# A nanobody against ammonia monooxygenase

A tryptophan in a loop, with a proline and an alanine just before it, gives this site its most distinctive surface. The target was ammonia monooxygenase from Alphaproteobacteria, possibly a single domain of it, and the binder was a nanobody. All structures and outcomes described here are unverified predictions from a structural model.

Target sequence: MAKAKIIDGHVFIHCPGCKRRHALNIDPANGRPAWGFNGNLDRPTFEPSLLERSGHYVSGQPQPPDCWLCNRAAAEDKKNYVCGVCHSFIRDGNIEFLGDSTHELAGKKVPLPDLESAD

Starting nanobody: QVQLVESGGGLVQAGGSLRLSCAASGSIFSYLDVGWYRQAPGKQRDFLAVITSGGRTVYADSVKGRFTISRDNAKNTAYLQMNSLKVEDTAVYYCAAFSNTNLRYDYWGQGTQVTVSS

This is the structural model for those sequences.
């Protein structure tokens, strides 16, 4: 079964660390930044890495400068929310999480689950 | 492509309530963070509330306790429930949707007018 699906110029994968789908834009139309994708739905590869934020700061830690939530929320709200990070490389149907990820698979490399069975 | 269309604006008495809707086209809505903003004439656009793709919410201090953001991904719609409205809440209200990844992009609606009369 496929590990990725293309809809509306986005490739969808199920992230075993976040336990939800990520949508990666592959359509550069209208100036949108886009991932490079090898076109293989069974063994997807993307470039560059995927960094997804669930988007707020951890009290007492540096705020991520490119988190839209951290950049938009009032300062008091920023102090009360944890900025989740999911940082990975997706290569040949595997996902390798970097150590700055804030979930339990940080630093581990695992196969991407089959997309339809993970939902 | 995602298109966002706000609705539910109008004229309301101070102390009243309105519910704004943000209807989205396309298949990626549930993967985007959704925010509500407003802009009064001559002022900068103000952040009001955001709901992440995972359902977490953040509010600006000026509306916390009075406004509630929610989303219904099955209907491709986000909502802003506005209670205890004040004259200073008069503005054009915008919804916006944002990618939450390192390759960032956003979508904005065209706005809906909310007018609060005393």
């Amino acid at each position: 079964m496929a590990k990725a699906k293309i809809i509306d110029g986005h490739v969808f994968i199920h992230c075993p660390g976040c336990k939800r789908r990520h949508a990666l834009n592959i359509d550069p139309a209208n100036g949108r930044p886009a991932w490079g994708f090898n076109g293989n739905l069974d063994r997807p590869t993307f470039e560059p890495s995927l960094l997804e934020r669930s988007g707020h700061y951890v009290s007492g830690q540096p705020q991520p400068p490119d988190c839209w939530l951290c950049n938009r929320a009032a300062a008091e709200d920023k102090k009360n929310y944890v900025c989740g990070v999911c940082h990975s490389f997706i290569r040949d149907g595997n996902i390798e999480f970097l150590g700055d990820s804030t979930h339990e698979l940080a630093g581990k490399k695992v196969p991407l689950p089959d997309l339809e069975s993970a939902d | 492509q995602v298109q966002l269309v706000e609705s539910g604006g109008g004229l309301v008495q101070a102390g009243g309530s309105l519910r704004l809707s943000c209807a989205a086209s396309g298949s990626i809505f549930s993967y985007l963070d959704v925010g509500w903003y407003r802009q009064a004439p001559g002022k900068q656009r103000d952040f009001l509330a955001v709901i992440t793709s995972g359902g977490r919410t953040v509010y600006a201090d000026s509306v916390k306790g009075r406004f509630t953001i929610s989303r219904d991904n099955a209907k491709n719609t986000a909502y802003l429930q506005m209670n205890s409205l004040k004259v200073e809440d008069t503005a054009v209200y915008y919804c916006a949707a944002f990618s939450n990844t390192n390759l960032r992009y956003d979508y904005w609606g065209q706005g809906t007018q909310v007018t609060v009369s005393s």

Residues are numbered sequentially along each chain, without an antibody numbering scheme.

At the start, the binder's third complementarity-determining loop, CDR3, lay against target Trp35 and formed backbone hydrogen bonds with the strand carrying Leu51 and Arg53. CDR1 rested on target His10, Phe12 and Arg21, and CDR2 reached Trp68, Asp77 and Tyr81. Each trial made replacements in the running best and was compared with it.

## Trial 1. Positions 57 and 98

As far as predicted binding went, changing threonine 57 to isoleucine and phenylalanine 98 to tyrosine was beneficial. In CDR3, Tyr98 settled against target Val58 and Ser59, where phenylalanine had made no lasting contact. Neither residue at CDR2 position 57 engaged the target consistently. The new packing may have helped, though neither replacement was tested alone. Both entered the running best.

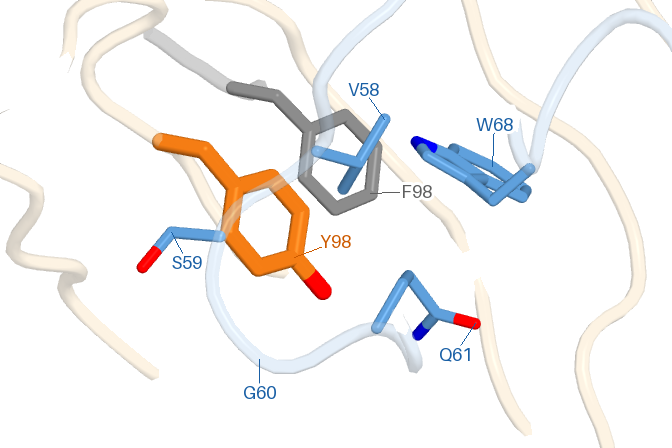
Phenylalanine 98 to tyrosine near target Val58, Ser59 and Trp68, with the old side chain gray, the new one orange and target residues blue. Here and below, any dashes link polar atoms that lie close in one sampled model; the discussion ignores those that don't recur across predictions.

## Trial 2. Positions 52, 54, 103 and 106

Threonine 52 to serine, glycine 54 to glutamine, leucine 103 to phenylalanine and aspartate 106 to glutamate were together predicted to favor binding. Gln54 gave CDR2 a new hydrogen bond and packing with target Arg20. Phe103 kept the leucine's partners, target Pro33, Ala34, Trp35 and Pro48, a nonpolar patch suited to an aromatic ring. Ser52 and Glu106 gave up only marginal contacts.

The pose shifted: binder Tyr105 gained hydrogen bonds to target Asn25 and the Pro33 backbone, while binder Ser27 lost its bonds to target Asp8. Credit could not be divided, and all four replacements were carried forward.

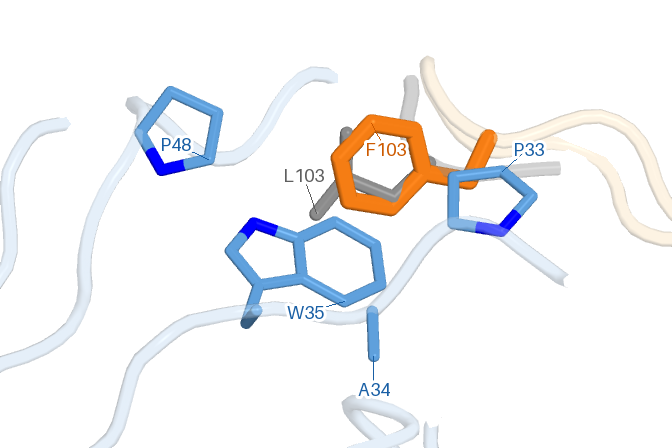
Leucine 103 to phenylalanine beside target Pro33, Ala34, Trp35 and Pro48.

## Trial 3. Positions 101 and 105

Following the change of threonine 101 to valine and tyrosine 105 to lysine, the modelled complex showed severely impaired binding, and no reliable pose emerged. Thr101 had rested on target Trp35 and Leu50, and Tyr105 on target Asn25, Arg32 and Pro33. Valine removed a hydroxyl, while lysine removed a ring and may have brought positive charge near Arg32. Either could have been responsible, and the pair was discarded.

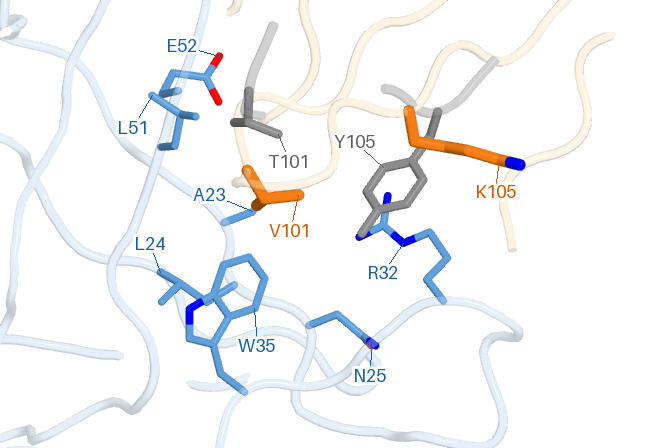
Threonine 101 to valine and tyrosine 105 to lysine, with target Asn25, Arg32, Trp35 and Glu52.

## Trial 4. Position 101

Under the threonine 101 to phenylalanine variant, interaction with the target was predicted to be strongly disfavored. The binder could not be placed with confidence. The space beside target Trp35 and Leu50 was probably too small for a phenyl ring, despite its nonpolar walls. Threonine stayed.

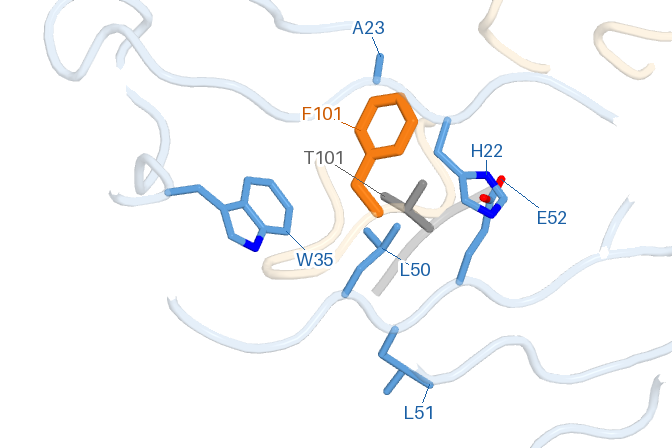
Threonine 101 to phenylalanine near target Trp35, Leu50 and Glu52.

## Trial 5. Position 101

Our model suggested that changing threonine 101 to aspartate enhanced recognition of the target. Asp101 still touched target Trp35, but it lost Leu50 and lay near the like charge of Glu52, so its own contacts did not explain the gain. The benefit may have been indirect: binder Tyr105 added packing on target Gly31 and Trp35, and binder Gln1 formed a backbone hydrogen bond to target Asn30. This variant became the running best.

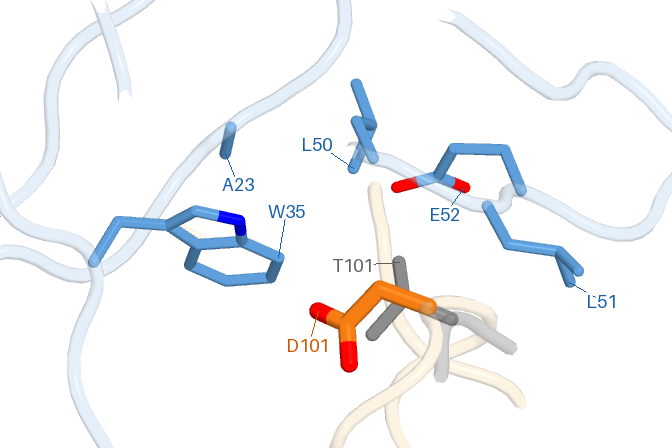
Threonine 101 to aspartate among target Trp35, Leu50 and Glu52.

## Trial 6. Positions 101 and 105

With aspartate 101 changed to glutamate and tyrosine 105 to serine, the binder's predicted hold loosened drastically, leaving no credible pose. The longer acid may have crowded target Trp35 or approached Glu52 too closely. Serine was presumably too short to span target Asn25, Arg32, Pro33 and Trp35 as tyrosine had. Neither was kept.

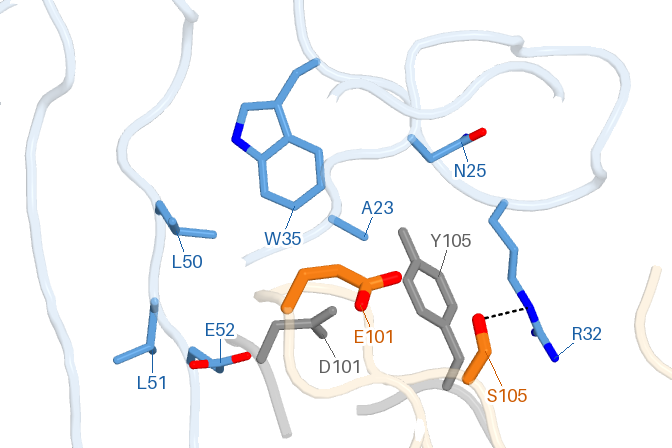
Aspartate 101 to glutamate and tyrosine 105 to serine, with target Asn25, Arg32, Trp35 and Glu52.

## Trial 7. Position 104

For predicted binding, changing arginine 104 to proline was highly detrimental. Neither residue made a persistent target contact, yet the interface rearranged. Binder Phe103 left target Ala34 and binder Ile28 left target Phe12, while binder Asp101 gained a salt bridge to target Arg32. Losing the arginine may have altered the shape of CDR3, with proline's rigid backbone adding to the effect. Arginine was retained.

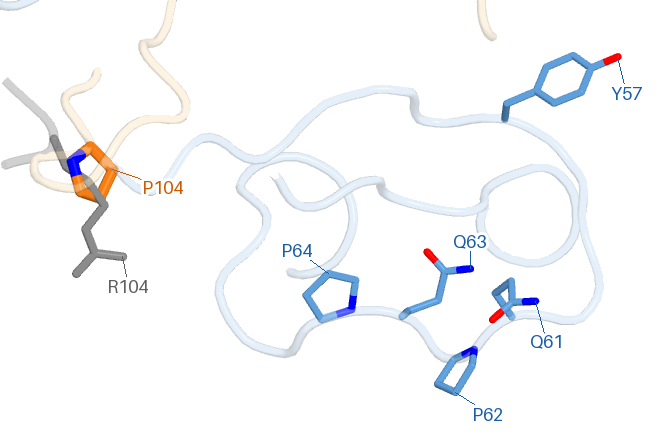
Arginine 104 to proline near target Tyr57, Gln61 and Gln63.

## Trial 8. Position 98

Changing tyrosine 98 to tryptophan had essentially no computed effect on binding. By this stage Tyr98 no longer touched the target consistently, and neither did the larger ring. The position seemed to have room to spare, and the running best kept tyrosine.

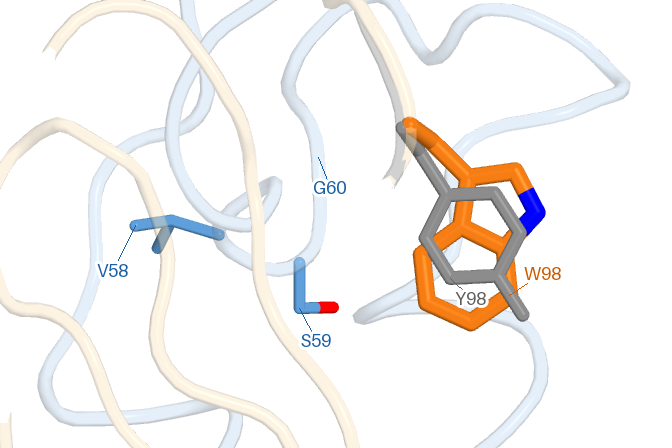
Tyrosine 98 to tryptophan near target Val58, Ser59 and Gly60.

## Trial 9. Position 31

After the change of tyrosine 31 to isoleucine, the complex showed weaker predicted binding. The CDR1 tyrosine had lain across target Phe12, Arg21, His22 and Ala23, whereas isoleucine reached only Ala23. Binder Tyr105 also lost target Gly31 and Trp35. A short, branched side chain apparently covered this surface less well than a flat ring, and it was not adopted.

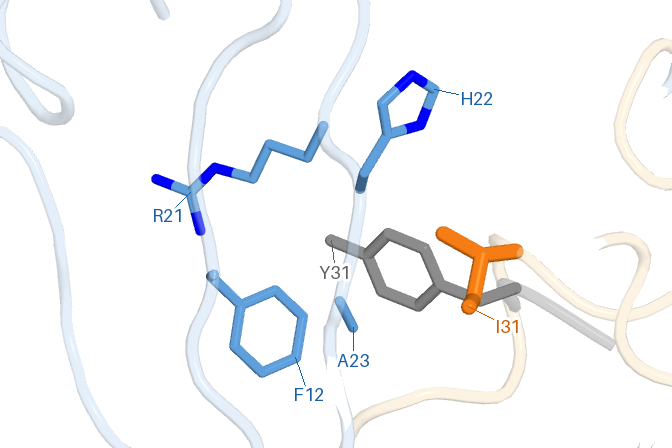
Tyrosine 31 to isoleucine against target Phe12, Arg21, His22 and Ala23.

## Trial 10. Positions 27 and 98

In the variant changing serine 27 to tyrosine and tyrosine 98 to leucine, interaction was expected to be heavily disfavored. No dependable pose was found. CDR1's Ser27 had only grazed target Ile7, Asp8 and Phe12, and Tyr98 had no stable partner, so lost contacts offered little explanation. Both replacements were dropped.

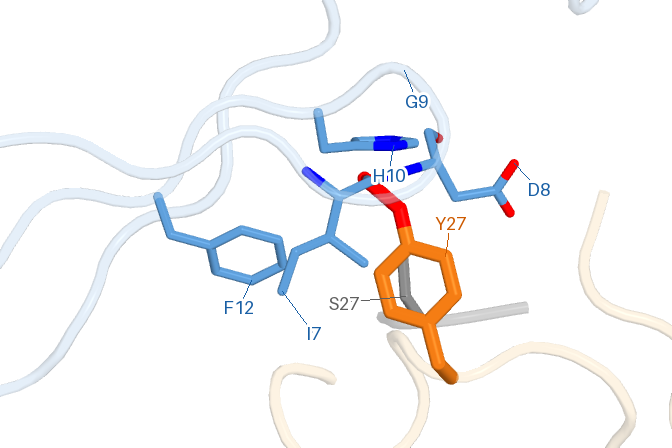
Serine 27 to tyrosine near target Ile7, Asp8, His10 and Phe12.

## Trial 11. Positions 57 and 106

The model suggested that changing isoleucine 57 to leucine and glutamate 106 to aspartate greatly hindered recognition. Ile57 had by now formed a backbone hydrogen bond to target Tyr81, which Leu57 merely brushed, and neighboring binder Val58 lost target Leu69. Asp106 gained a backbone hydrogen bond to target Arg32. Even conservative replacements could apparently reseat the loops, and the running best stood.

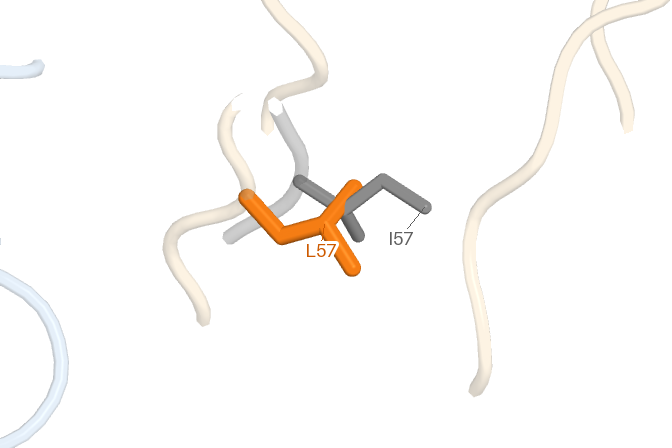
Isoleucine 57 to leucine, with no target residue close enough to be drawn.

## Trial 12. Positions 98 and 105

With tyrosine 98 changed to glycine and tyrosine 105 to phenylalanine, the modelled grip loosened sharply. The binder took a different pose, in which neither new residue engaged the target. Phe105 lacked the hydroxyl that probably served Tyr105's hydrogen bonding around target Asn25 and Pro33, while glycine may have made the base of CDR3 too flexible. Both tyrosines stayed.

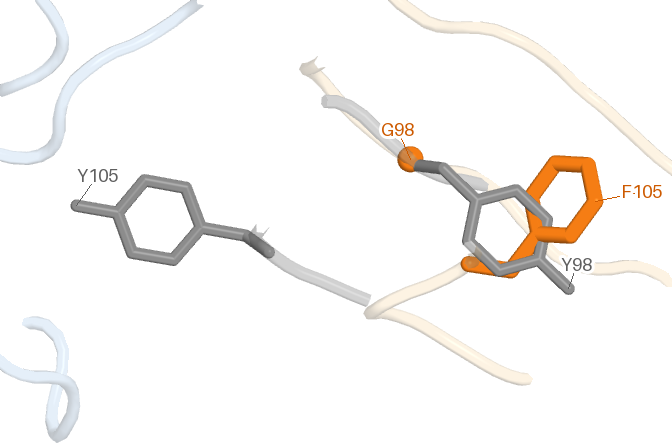
Tyrosine 98 to glycine and tyrosine 105 to phenylalanine, with the old binder laid onto the new pose and no target residue close enough to be drawn.

## Trial 13. Positions 27 and 98

As far as computed binding went, changing serine 27 to proline and tyrosine 98 to phenylalanine was neutral. Pro27 turned glancing contacts with target Ile7, Asp8 and Phe12 into packing, and Phe98 reached target Trp68, but binder Val58 lost target Leu69. Added packing thus brought no clear net benefit, and the running best was unchanged.

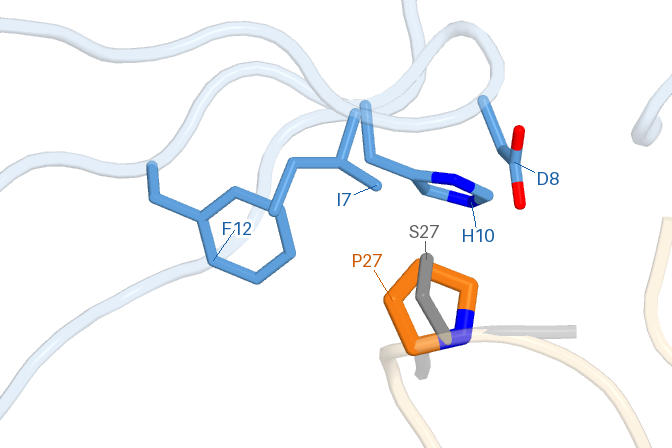
Serine 27 to proline beside target Ile7, Asp8, His10 and Phe12.

## Trial 14. Position 104

Changing arginine 104 to phenylalanine was predicted to be very unfavorable. The ring found no regular partner, and adjacent Tyr105 lost its hydrogen bond and packing with target Asn25, although new hydrogen bonds appeared elsewhere. Since proline had also fared badly, the arginine itself probably mattered, perhaps by supporting the loop or through its charge. It remained in place.

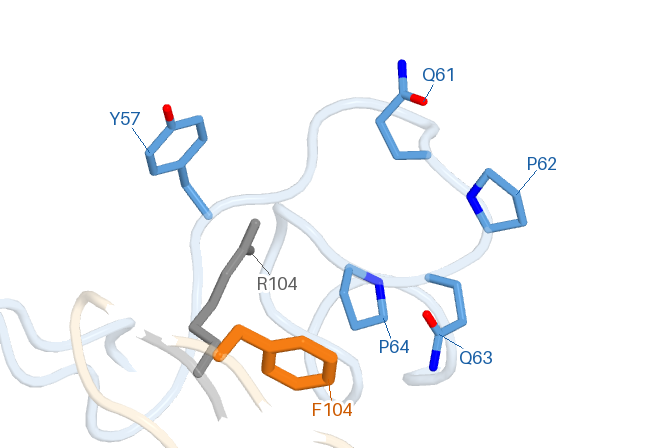
Arginine 104 to phenylalanine near target Tyr57, Gln61 and Gln63.

## Trial 15. Positions 27 and 104

Following the change of serine 27 to tyrosine and arginine 104 to tryptophan, predicted binding was badly impaired. Both rings found partners, Tyr27 on target Ile7 and Phe12 and Trp104 on target Gln63. However, binder Tyr31 lost target His22 and binder Tyr105 lost target Gly31. The outcome matched the earlier losses of Arg104, though Tyr27 may have contributed. The pair was set aside.

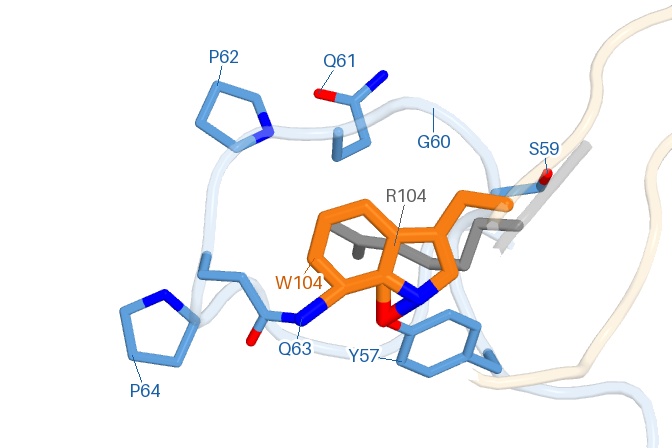
Arginine 104 to tryptophan near target Tyr57, Gln61 and Gln63.

## Trial 16. Positions 31 and 107

Under the variant changing tyrosine 31 to histidine and tyrosine 107 to arginine, the modelled interaction was strongly disfavored. His31 kept all the tyrosine's partners, and CDR3 position 107 only skimmed target Asn30 before and after, so local contacts did not account for the result. Farther away, binder Ile28 lost target Phe12 and binder Tyr105 lost target Asn25. Neither replacement was carried forward.

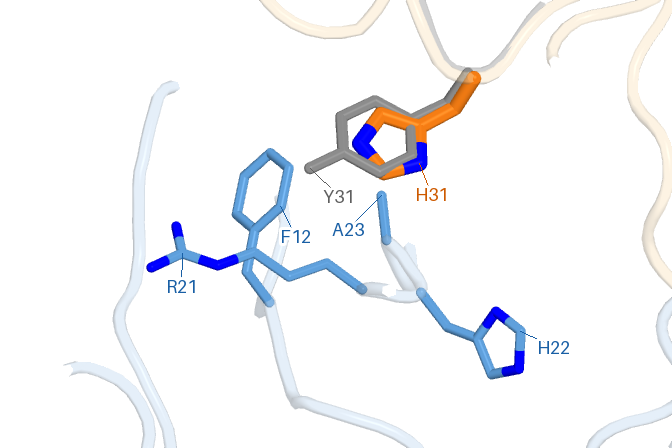
Tyrosine 31 to histidine against target Phe12, Arg21, His22 and Ala23.

## Trial 17. Positions 31, 101, 105 and 106

Our model suggested that changing tyrosine 31 to arginine, aspartate 101 to leucine, tyrosine 105 to phenylalanine and glutamate 106 to leucine severely hindered recognition. No trustworthy pose remained. Arg31 might have repelled target Arg21, Leu101 might have crowded target Trp35, and Phe105 lacked a hydrogen-bonding hydroxyl. Glu106 had no firm contact to lose. The causes could not be separated, and none of the replacements was kept.

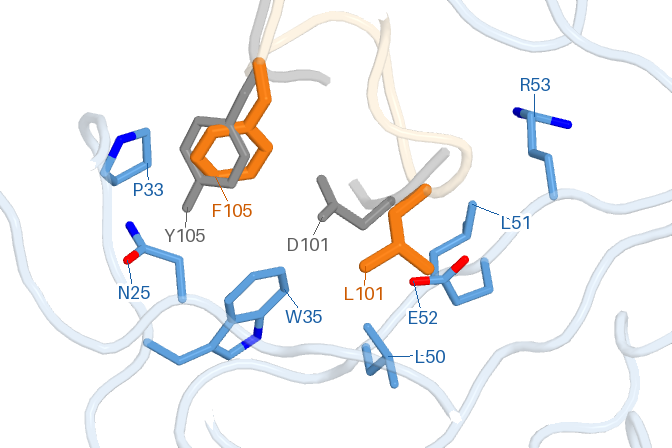
Aspartate 101 to leucine and tyrosine 105 to phenylalanine, laid onto the earlier pose near target Asn25, Pro33, Trp35 and Glu52.

## The resulting design

The best design came from trial 5 and carried Ser52, Gln54, Ile57, Tyr98, Asp101, Phe103 and Glu106. Its predicted binding was far better than that of the start, and its interface was modelled with confidence.

Final nanobody: QVQLVESGGGLVQAGGSLRLSCAASGSIFSYLDVGWYRQAPGKQRDFLAVISSQGRIVYADSVKGRFTISRDNAKNTAYLQMNSLKVEDTAVYYCAAYSNDNFRYEYWGQGTQVTVSS

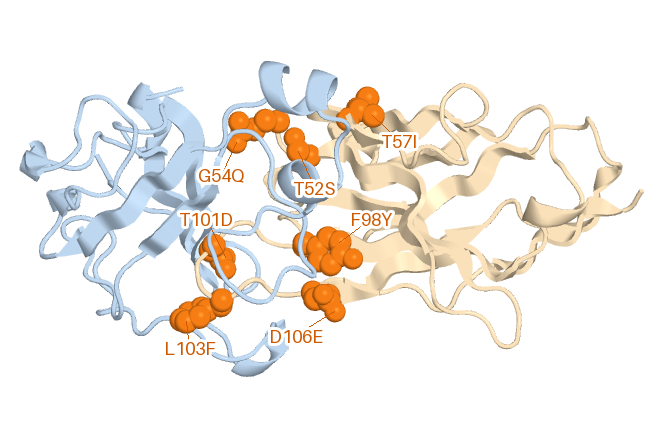
The whole final complex, with the target pale blue, the binder pale orange and side chains that differ from the start as orange spheres.

## What the target wants from a binder

The predictions favored a CDR3 that paired with the target strand, through Asn100 to Arg53 and Asn102 to Leu51, while enclosing target Trp35. Binder position 101 suited a small polar side chain, with aspartate preferred, and position 103 a nonpolar one for the patch around target Pro33. Tyr105 supplied both a ring and hydrogen bonds; every variant replacing it fared much worse, though always with other changes. Arg104 was favored despite lacking a lasting contact.

Around this core, the model favored tyrosine over isoleucine at binder position 31, with Ile28 beside it on target His10 and Phe12. Binder Val50 and Arg56 to Val58 covered the region of target Trp68, Leu69 and Tyr81, and framework Lys64 paired with target Asp77. Position 98 tolerated different aromatic rings.

The predictions argued against bulk at binder position 101, replacing Arg104 or Tyr105, and adding rings at the rim at the expense of these established contacts.